The target is a Sinosporangium protein of the peptidase inhibitor family I36, possibly just one domain of it. Its site is a largely hydrophobic face of beta strands with an adjoining loop, approached here by a 93-residue minibinder. All structures and binding effects described here were computed; none were measured.

Target sequence: MKLKKWAGMFSAATLLTAGALAGMAGTAHAIPEQCSTTQNGPSSATSYCATGTGQHRVVVAFVHANPWIGIGVIEGPWADVGSSSTINVLGTIRHVTILKR

Starting binder: PPYRHFRFSPALMRAVRRMGTRRARRIERLMRLMQRRLGGRPSREDWREVRREYRRFQREVRREGEDESTWSEEELRMLRLLRHVYEELMRRQ

Predicted complex (target, then binder):
Amino acid sequence: MKLKKWAGMFSAATLLTAGALAGMAGTAHAIPEQCSTTQNGPSSATSYCATGTGQHRVVVAFVHANPWIGIGVIEGPWADVGSSSTINVLGTIRHVTILKR
Amino acid sequence: PPYRHFRFSPALMRAVRRMGTRRARRIERLMRLMQRRLGGRPSREDWREVRREYRRFQREVRREGEDESTWSEEELRMLRLLRHVYEELMRRQ
């Protein structure tokens, strides 16, 4: 009997916190979450996001195969959460990151 | 020309601009400078100017972002990308 009353009080406080977070999520727009980037090989990379909403894309910095061209920065296609974004470049990838929207 | 053709893609530049923060604008300004000076046939003066401006940028970032918890994840990703590109360019000048 007494333990149930105390559990109810904790539950009410939790609900208030959840309400506030839901409000913030609605105004911040959906963001892909649980994201990873993978370099599939020296010239290929992928981004993937498992949860959330919205879109993501892989971004790479790479050294071009033609040494006189030097460094490039390019993006893969926009992909939905649950789908992958993959890029292949004519060179060697040095850095992989992700854009979200 | 058969020279270095460094550039940030237009889509990336737009993404940085859309972030709309003062930090994002500083990142974008440095990216535009690097592209302008190093995108063709950079002279010794161009390399020197880019190094000078990058050091200035680093000092500004340190002053504003000594507590990295105030930077958004997106801002930090772009800062890291910019740093990696700069370092690679300097290795290859």
């Amino acid at each position: 009997m007494k333990l149930k009353k105390w559990a109810g009080m904790f539950s009410a406080a939790t609900l208030l916190t959840a309400g506030a977070l839901a409000g913030m999520a609605g105004t911040a727009h959906a963001i892909p979450e649980q994201c990873s980037t993978t370099q599939n090989g020296p010239s290929s990379a992928t981004s993937y996001c498992a949860t959330g909403t919205g879109q993501h894309r892989v971004v790479v910095a790479f050294v071009h195969a033609n040494p006189w061209i030097g460094i490039g920065v390019i993006e893969g296609p926009w992909a939905d959460v649950g789908s992958s974004s993959t890029i292949n470049v004519l060179g060697t990838i040095r850095h992989v990151t992700i854009l979200k929207r | 020309p058969p020279y270095r053709h460094f550039r940030f893609s237009p889509a990336l530049m737009r993404a940085v601009r859309r972030m709309g923060t003062r930090r994002a604008r500083r990142i974008e300004r440095l990216m535009r400078l690097m592209q302008r000076r190093l995108g063709g046939r950079p002279s010794r003066e161009d390399w020197r100017e880019v190094r000078r401006e990058y050091r200035r940028f680093q000092r500004e970032v340190r002053r504003e972002g000594e507590d990295e918890s105030t930077w958004s994840e997106e801002e930090l990703r772009m800062l890291r990308l910019l740093r990696h590109v700069y370092e690679e360019l300097m290795r290859r000048q």

The starting binder laid its short strand near target I71 and V73, helix 1 against target L99, and helix 4 across target R94, H95 and I98. Each round was compared with the parent, the best design so far. Residues belong to the binder unless marked as the target's.

## Round 1

F6→Y changed a strand residue that rested on target I71, and V85→F a helix 4 residue that grazed target A61, I71 and V73. The pair was predicted to be severely damaging. No reliable pose emerged. A phenyl ring at 85 may have been too bulky, or the added hydroxyl at 6 poorly suited to nonpolar surroundings.

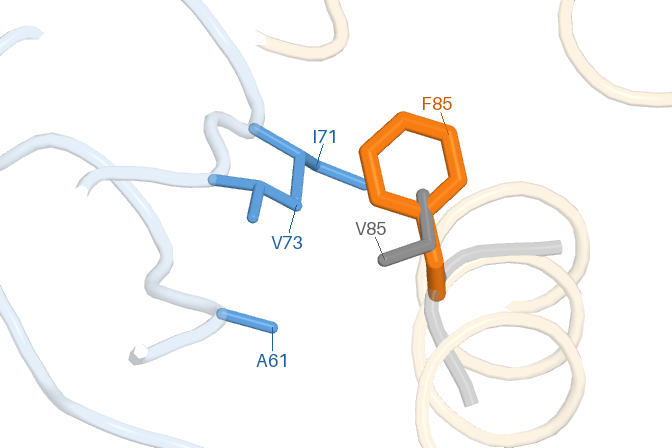
V85→F near target A61, I71 and V73, with the old side chain gray, the new one orange and target residues blue. In every panel, a dashed line is a polar contact in that particular model; the discussion ignores those that don't recur across predictions.

## Round 2

In helix 4, M78→I replaced a light contact with target T97 and L99, while R92→N replaced packing against target I71. Predicted affinity decreased sharply. I78 made no lasting contact and N92 only brushed target I71, suggesting that both side chains lacked reach.

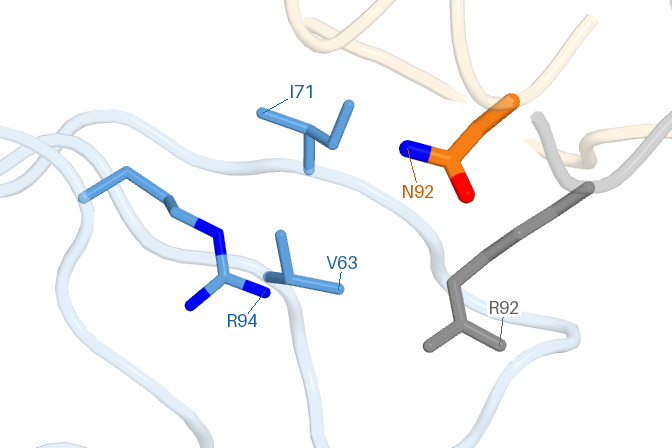
R92→N beside target V63, I71 and R94.

## Round 3

F6→L altered the side chain lying on target I71, and M78→R the one skimming target T97 and L99. The combination was computed to be highly favorable and became the parent.

L6 still packed against target I71, and R78 only grazed target L99. New backbone hydrogen bonds joined H5 to target I71, and R7 to target I71 and V73. The smaller leucine may have let the strands close up and pair, although neither mutation was tested alone.

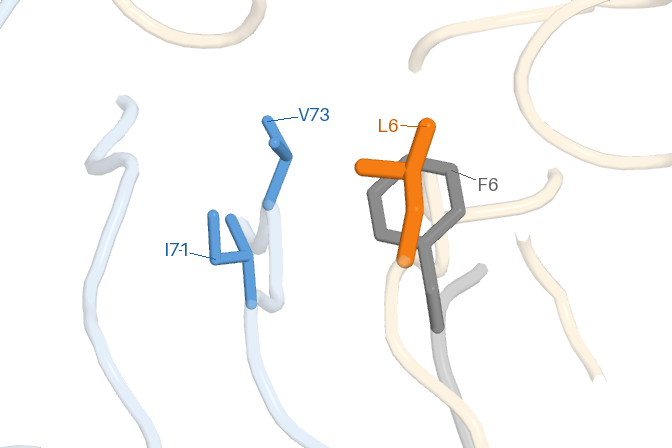
F6→L with target I71 and V73.

## Round 4

R77→N and R80→H both fell in helix 4. R77 had packed on target I98, close to the like charge of target K100, and R80 had brushed target H95. These mutations were predicted to weaken binding greatly.

N77 scarcely reached target T97 and I98, and H80 remained peripheral. Despite new packing elsewhere, losing arginine's long aliphatic stem at 77 probably cost more than relieving the charge repulsion gained.

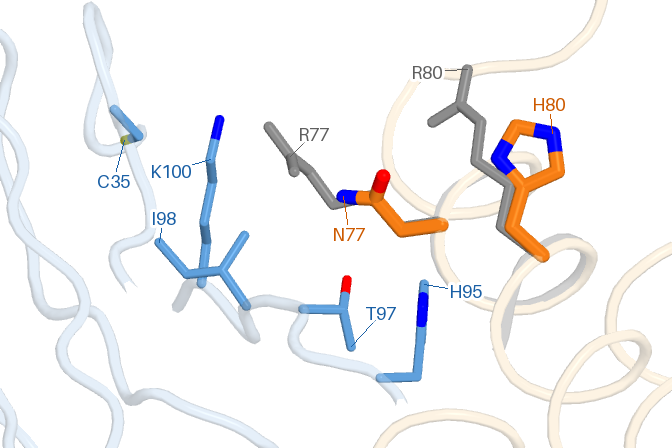
R77→N and R80→H near target H95, T97, I98 and K100.

## Round 5

Y3→N and R4→H changed the N-terminal loop. Y3 had leaned on target W68, while R4 had packed on target I69 and made backbone hydrogen bonds with target W68 and G70. The changes were predicted to be tolerated, with no clear gain, so the parent stayed.

Both new residues touched the target loop only lightly, and L12 lost its packing on target L99. These contacts apparently contributed little.

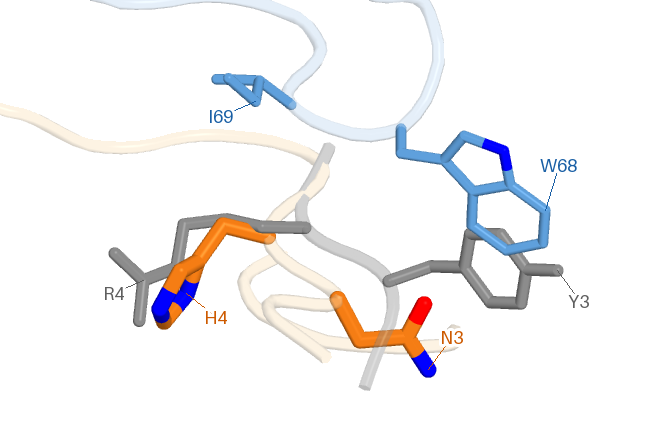
Y3→N and R4→H by target W68 and I69, with the old binder overlaid on the new pose.

## Round 6

H5→S changed a loop residue whose backbone bonded to target I71, and L81→I a helix 4 residue seated on target V73 and H95. Together they were predicted to diminish binding substantially.

S5 kept the backbone bond. I81 held target V73 but traded target H95 for T97, and L12 came off target L99. Isoleucine branches close to the backbone and may have fitted less well, though serine could share the blame.

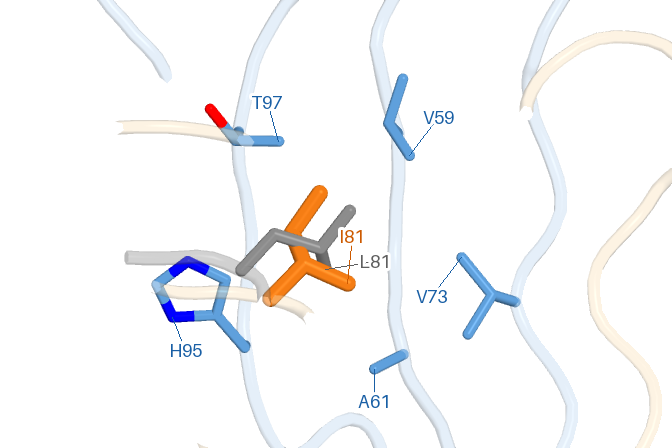
L81→I among target V73, H95 and T97.

## Round 7

H5→V and L81→M changed the same two positions, with their backbone bond to target I71 and packing on target V73 and H95. Predicted affinity was essentially unchanged, and the parent was retained.

V5 preserved the backbone bond, and M81 packed on target H95 but no longer on target V73. Flexible methionine seemed an adequate substitute for leucine in this pairing.

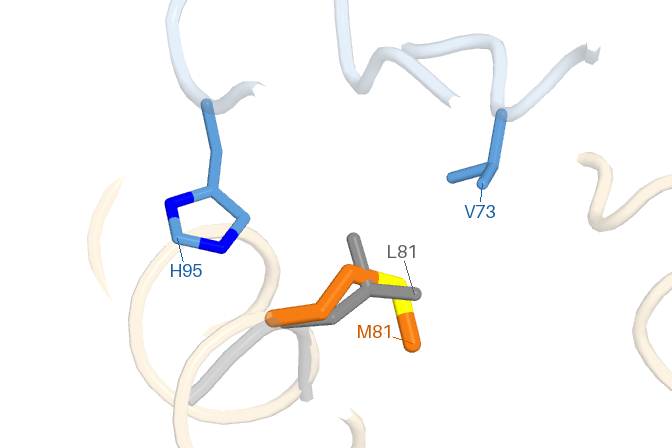
L81→M with target V73 and H95, the old binder overlaid on the new pose.

## Round 8

A15→E replaced a helix 1 residue packed on target L99. H84→D replaced a helix 4 residue that both packed against and hydrogen-bonded to target H95. The result was computed to be very unfavorable.

E15 formed a salt bridge with target R57, and D84 touched target H95 without the hydrogen bond. The binder shifted, separating L12, R77 and L81 from target L99, I98 and H95, respectively. The new ion pair apparently could not repay the disrupted packing.

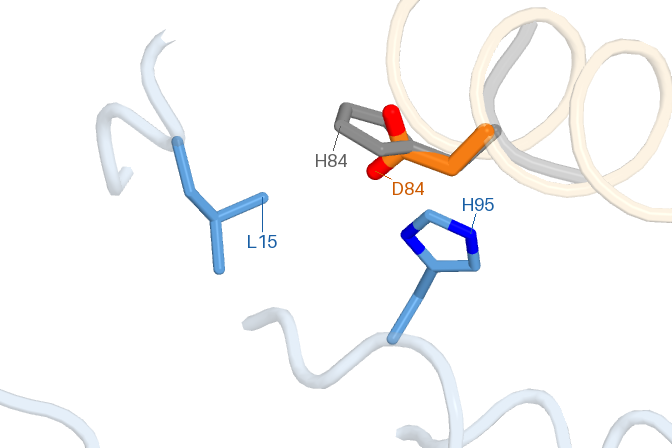
H84→D near target L15 and H95, with the old binder overlaid on the new pose.

## Round 9

R77→Q changed the side chain on target I98, and R80→D the one at the edge of target H95. A large decrease in predicted affinity followed.

D80 gained a hydrogen bond to target H95, but the pose moved and Q77 only skimmed target T97 and I98. As in round 4, a shorter residue at 77 gave up packing, a plausible common cause, although position 80 changed both times.

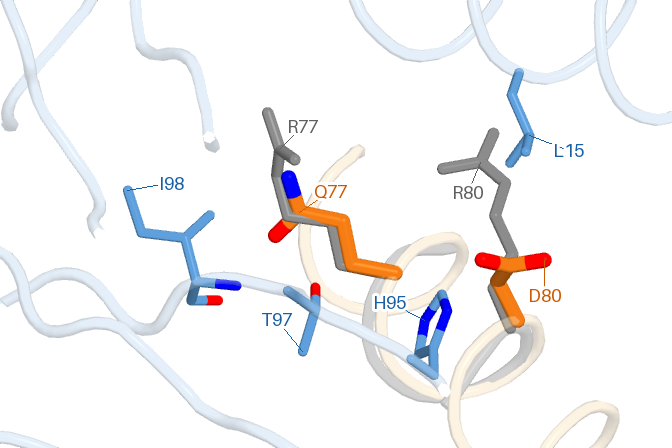
R77→Q and R80→D near target H95, T97 and I98, with the old binder overlaid on the new pose.

## Round 10

P1→V changed the first residue, which had no stable target contact, and H84→Q the hydrogen-bonding partner of target H95. The variant was predicted to weaken binding considerably.

V1 also stayed clear of the target, while Q84 kept the packing but lost the hydrogen bond. This points toward position 84, where histidine's ring may offer a geometry that neither glutamine nor aspartate reproduced.

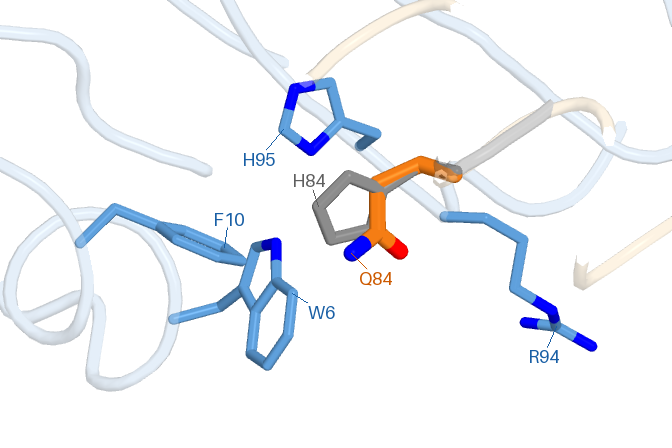
H84→Q by target R94 and H95, with the old binder overlaid on the new pose.

## Round 11

V85→I enlarged a residue lightly touching target A61, I71 and V73. E88→R reversed the charge of one that packed on target V63, I71 and R94 and formed a salt bridge with the last. This was predicted to be highly damaging.

The complex could not be modelled with confidence. Arginine facing target R94 would turn attraction into repulsion, and extra bulk at 85 may have added strain.

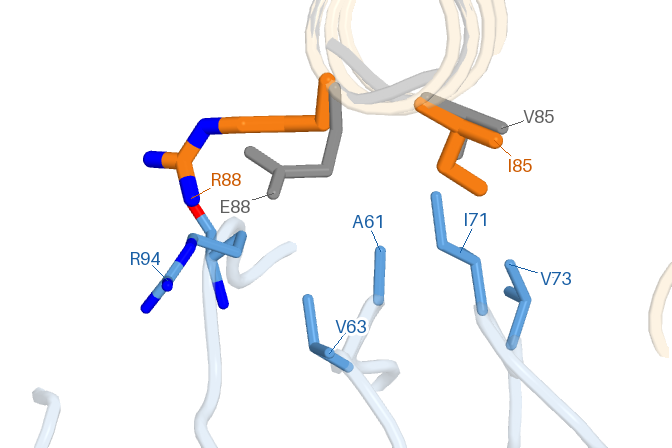
V85→I and E88→R near target V73 and R94, with the variant overlaid on the earlier pose.

## Round 12

S9→T was paired with L81→M. S9, just past the binder's strand, had hydrogen-bonded to target E75 and the backbone of target V73; L81 had packed on target V73 and H95. Predicted affinity decreased steeply.

M81 kept both contacts and T9 still bonded to target E75. However, the backbone bonds at 7 and 9 disappeared, as did L6's packing on target I71. Since M81 was tolerated in round 7, threonine's extra methyl group was the likelier cause, perhaps prying the strands apart.

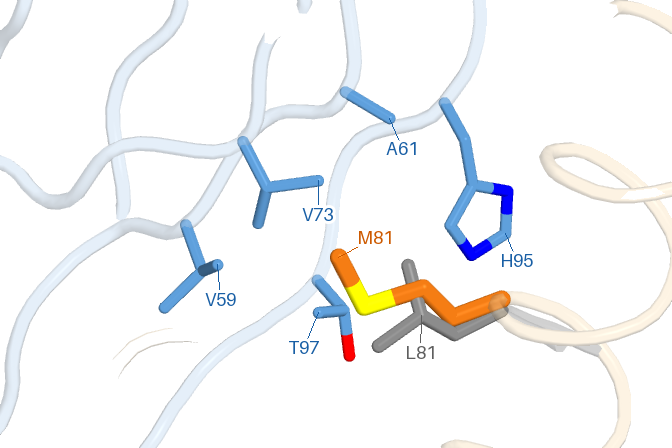
L81→M among target V73, H95 and T97, with the old binder overlaid on the new pose.

## Round 13

R80→E and L81→Y changed neighbors in helix 4, the first grazing target H95 and the second packed on target V73 and H95. The pair was computed to be strongly unfavorable. No dependable pose was found, possibly because tyrosine was too large for the space leucine had occupied.

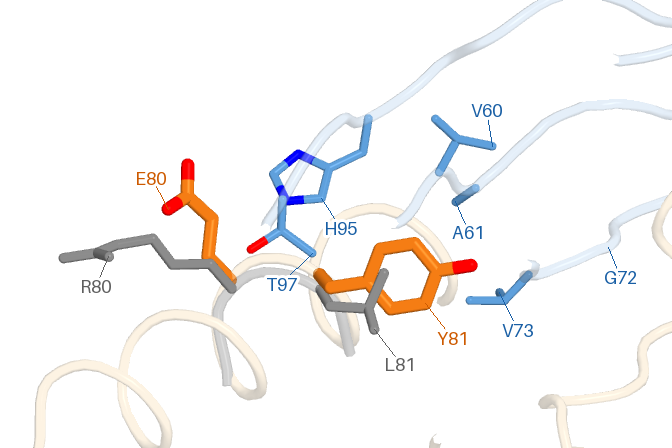
R80→E and L81→Y near target V73 and H95, with the variant overlaid on the earlier pose.

## Round 14

H5→L changed the residue backbone-bonded to target I71, and R80→E again replaced the light contact with target H95. These mutations were predicted to boost binding and were carried forward.

L5 kept the backbone bond, and E80 now packed on target H95. That closer contact may have helped, as may leucine beside a nonpolar target loop. The result also implicated tyrosine, rather than glutamate, in round 13.

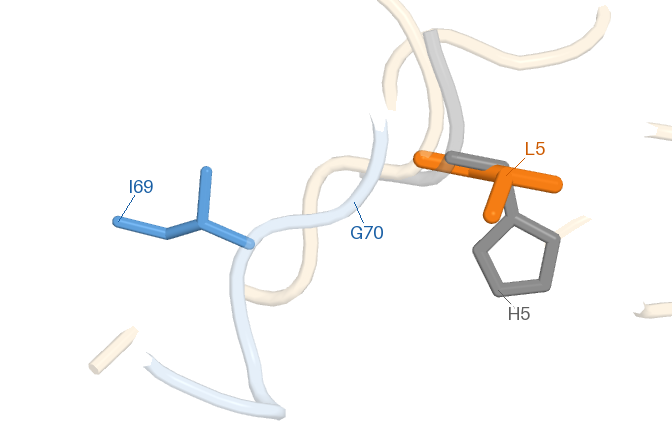
H5→L beside target I69 and G70.

## Round 15

E74→N changed a helix 4 residue with no persistent target contact. R78→M restored the starting residue, removing an arginine that in this parent hydrogen-bonded to target T97 and the backbone of target I98. The pair was predicted to be advantageous and became the parent.

N74 packed on target L99 and bonded to the backbone of target K100, while M78 also settled on target L99. E73 gained packing on target K100. In helix 1, L12 and A15 left target L99, with L12 moving onto target V59. Helix 4 thus took over the exposed leucine, which plausibly suited methionine better than a charged neighbor.

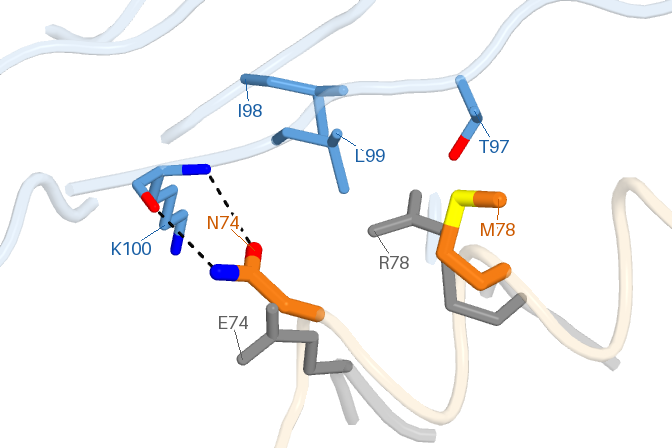
E74→N and R78→M with target T97, I98, L99 and K100.

## Round 16

M19→R changed a helix 1 residue barely reaching target L99, and L89→D a helix 4 residue packed on target I71. The mutations were predicted to diminish binding greatly.

R19 made no stable contact. D89 turned to a salt bridge with target R94 and a hydrogen bond with target H95. The pose shifted, costing the contacts of R4, L12 and E80 with target G70, V59 and H95, respectively. As in round 8, a new ion pair seemed poor compensation for hydrophobic packing.

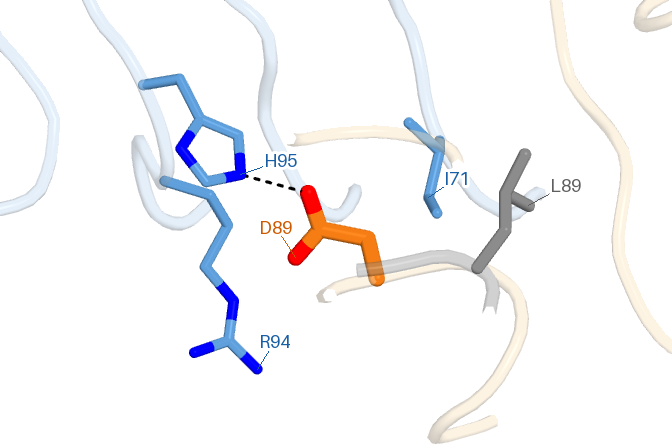
L89→D near target I71, R94 and H95, with the old binder overlaid on the new pose.

## Final design

The best design came from round 15 and differed from the start by H5→L, F6→L, E74→N and R80→E. Its interface was modelled confidently, and its predicted affinity was far higher than the starting binder's.

Final binder: PPYRLLRFSPALMRAVRRMGTRRARRIERLMRLMQRRLGGRPSREDWREVRREYRRFQREVRREGEDESTWSENELRMLELLRHVYEELMRRQ

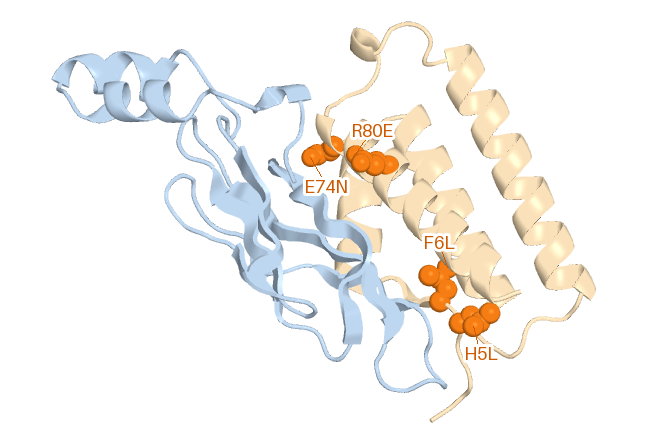
The final complex, with the target pale blue, the binder pale orange and side chains that differ from the start as orange spheres.

## What the predictions favor

The predictions favor backbone pairing of binder positions 5, 7 and 9 with target I71 and V73, supported by leucine at 6 and a small serine at 9. Nonpolar packing surrounds this pairing: F8, L12 and L81 on target V73, and L89 and the long R92 side chain on target I71.

Along helix 4, they favor asparagine at 74 and methionine at 78 around target L99, arginine at 77 on target I98, and glutamate at 80 with histidine at 84 against target H95. Glutamates at 73 and 88 complement target K100 and R94. Positions 3 and 4 appear more forgiving.

Because mutations came in pairs, individual preferences remain inferences. The predictions argue against added bulk at 9 or 85, isoleucine or tyrosine at 81, shorter residues at 77 or 92, replacing H84, a positive charge at 88, and acids in place of the nonpolar residues at 15 or 89.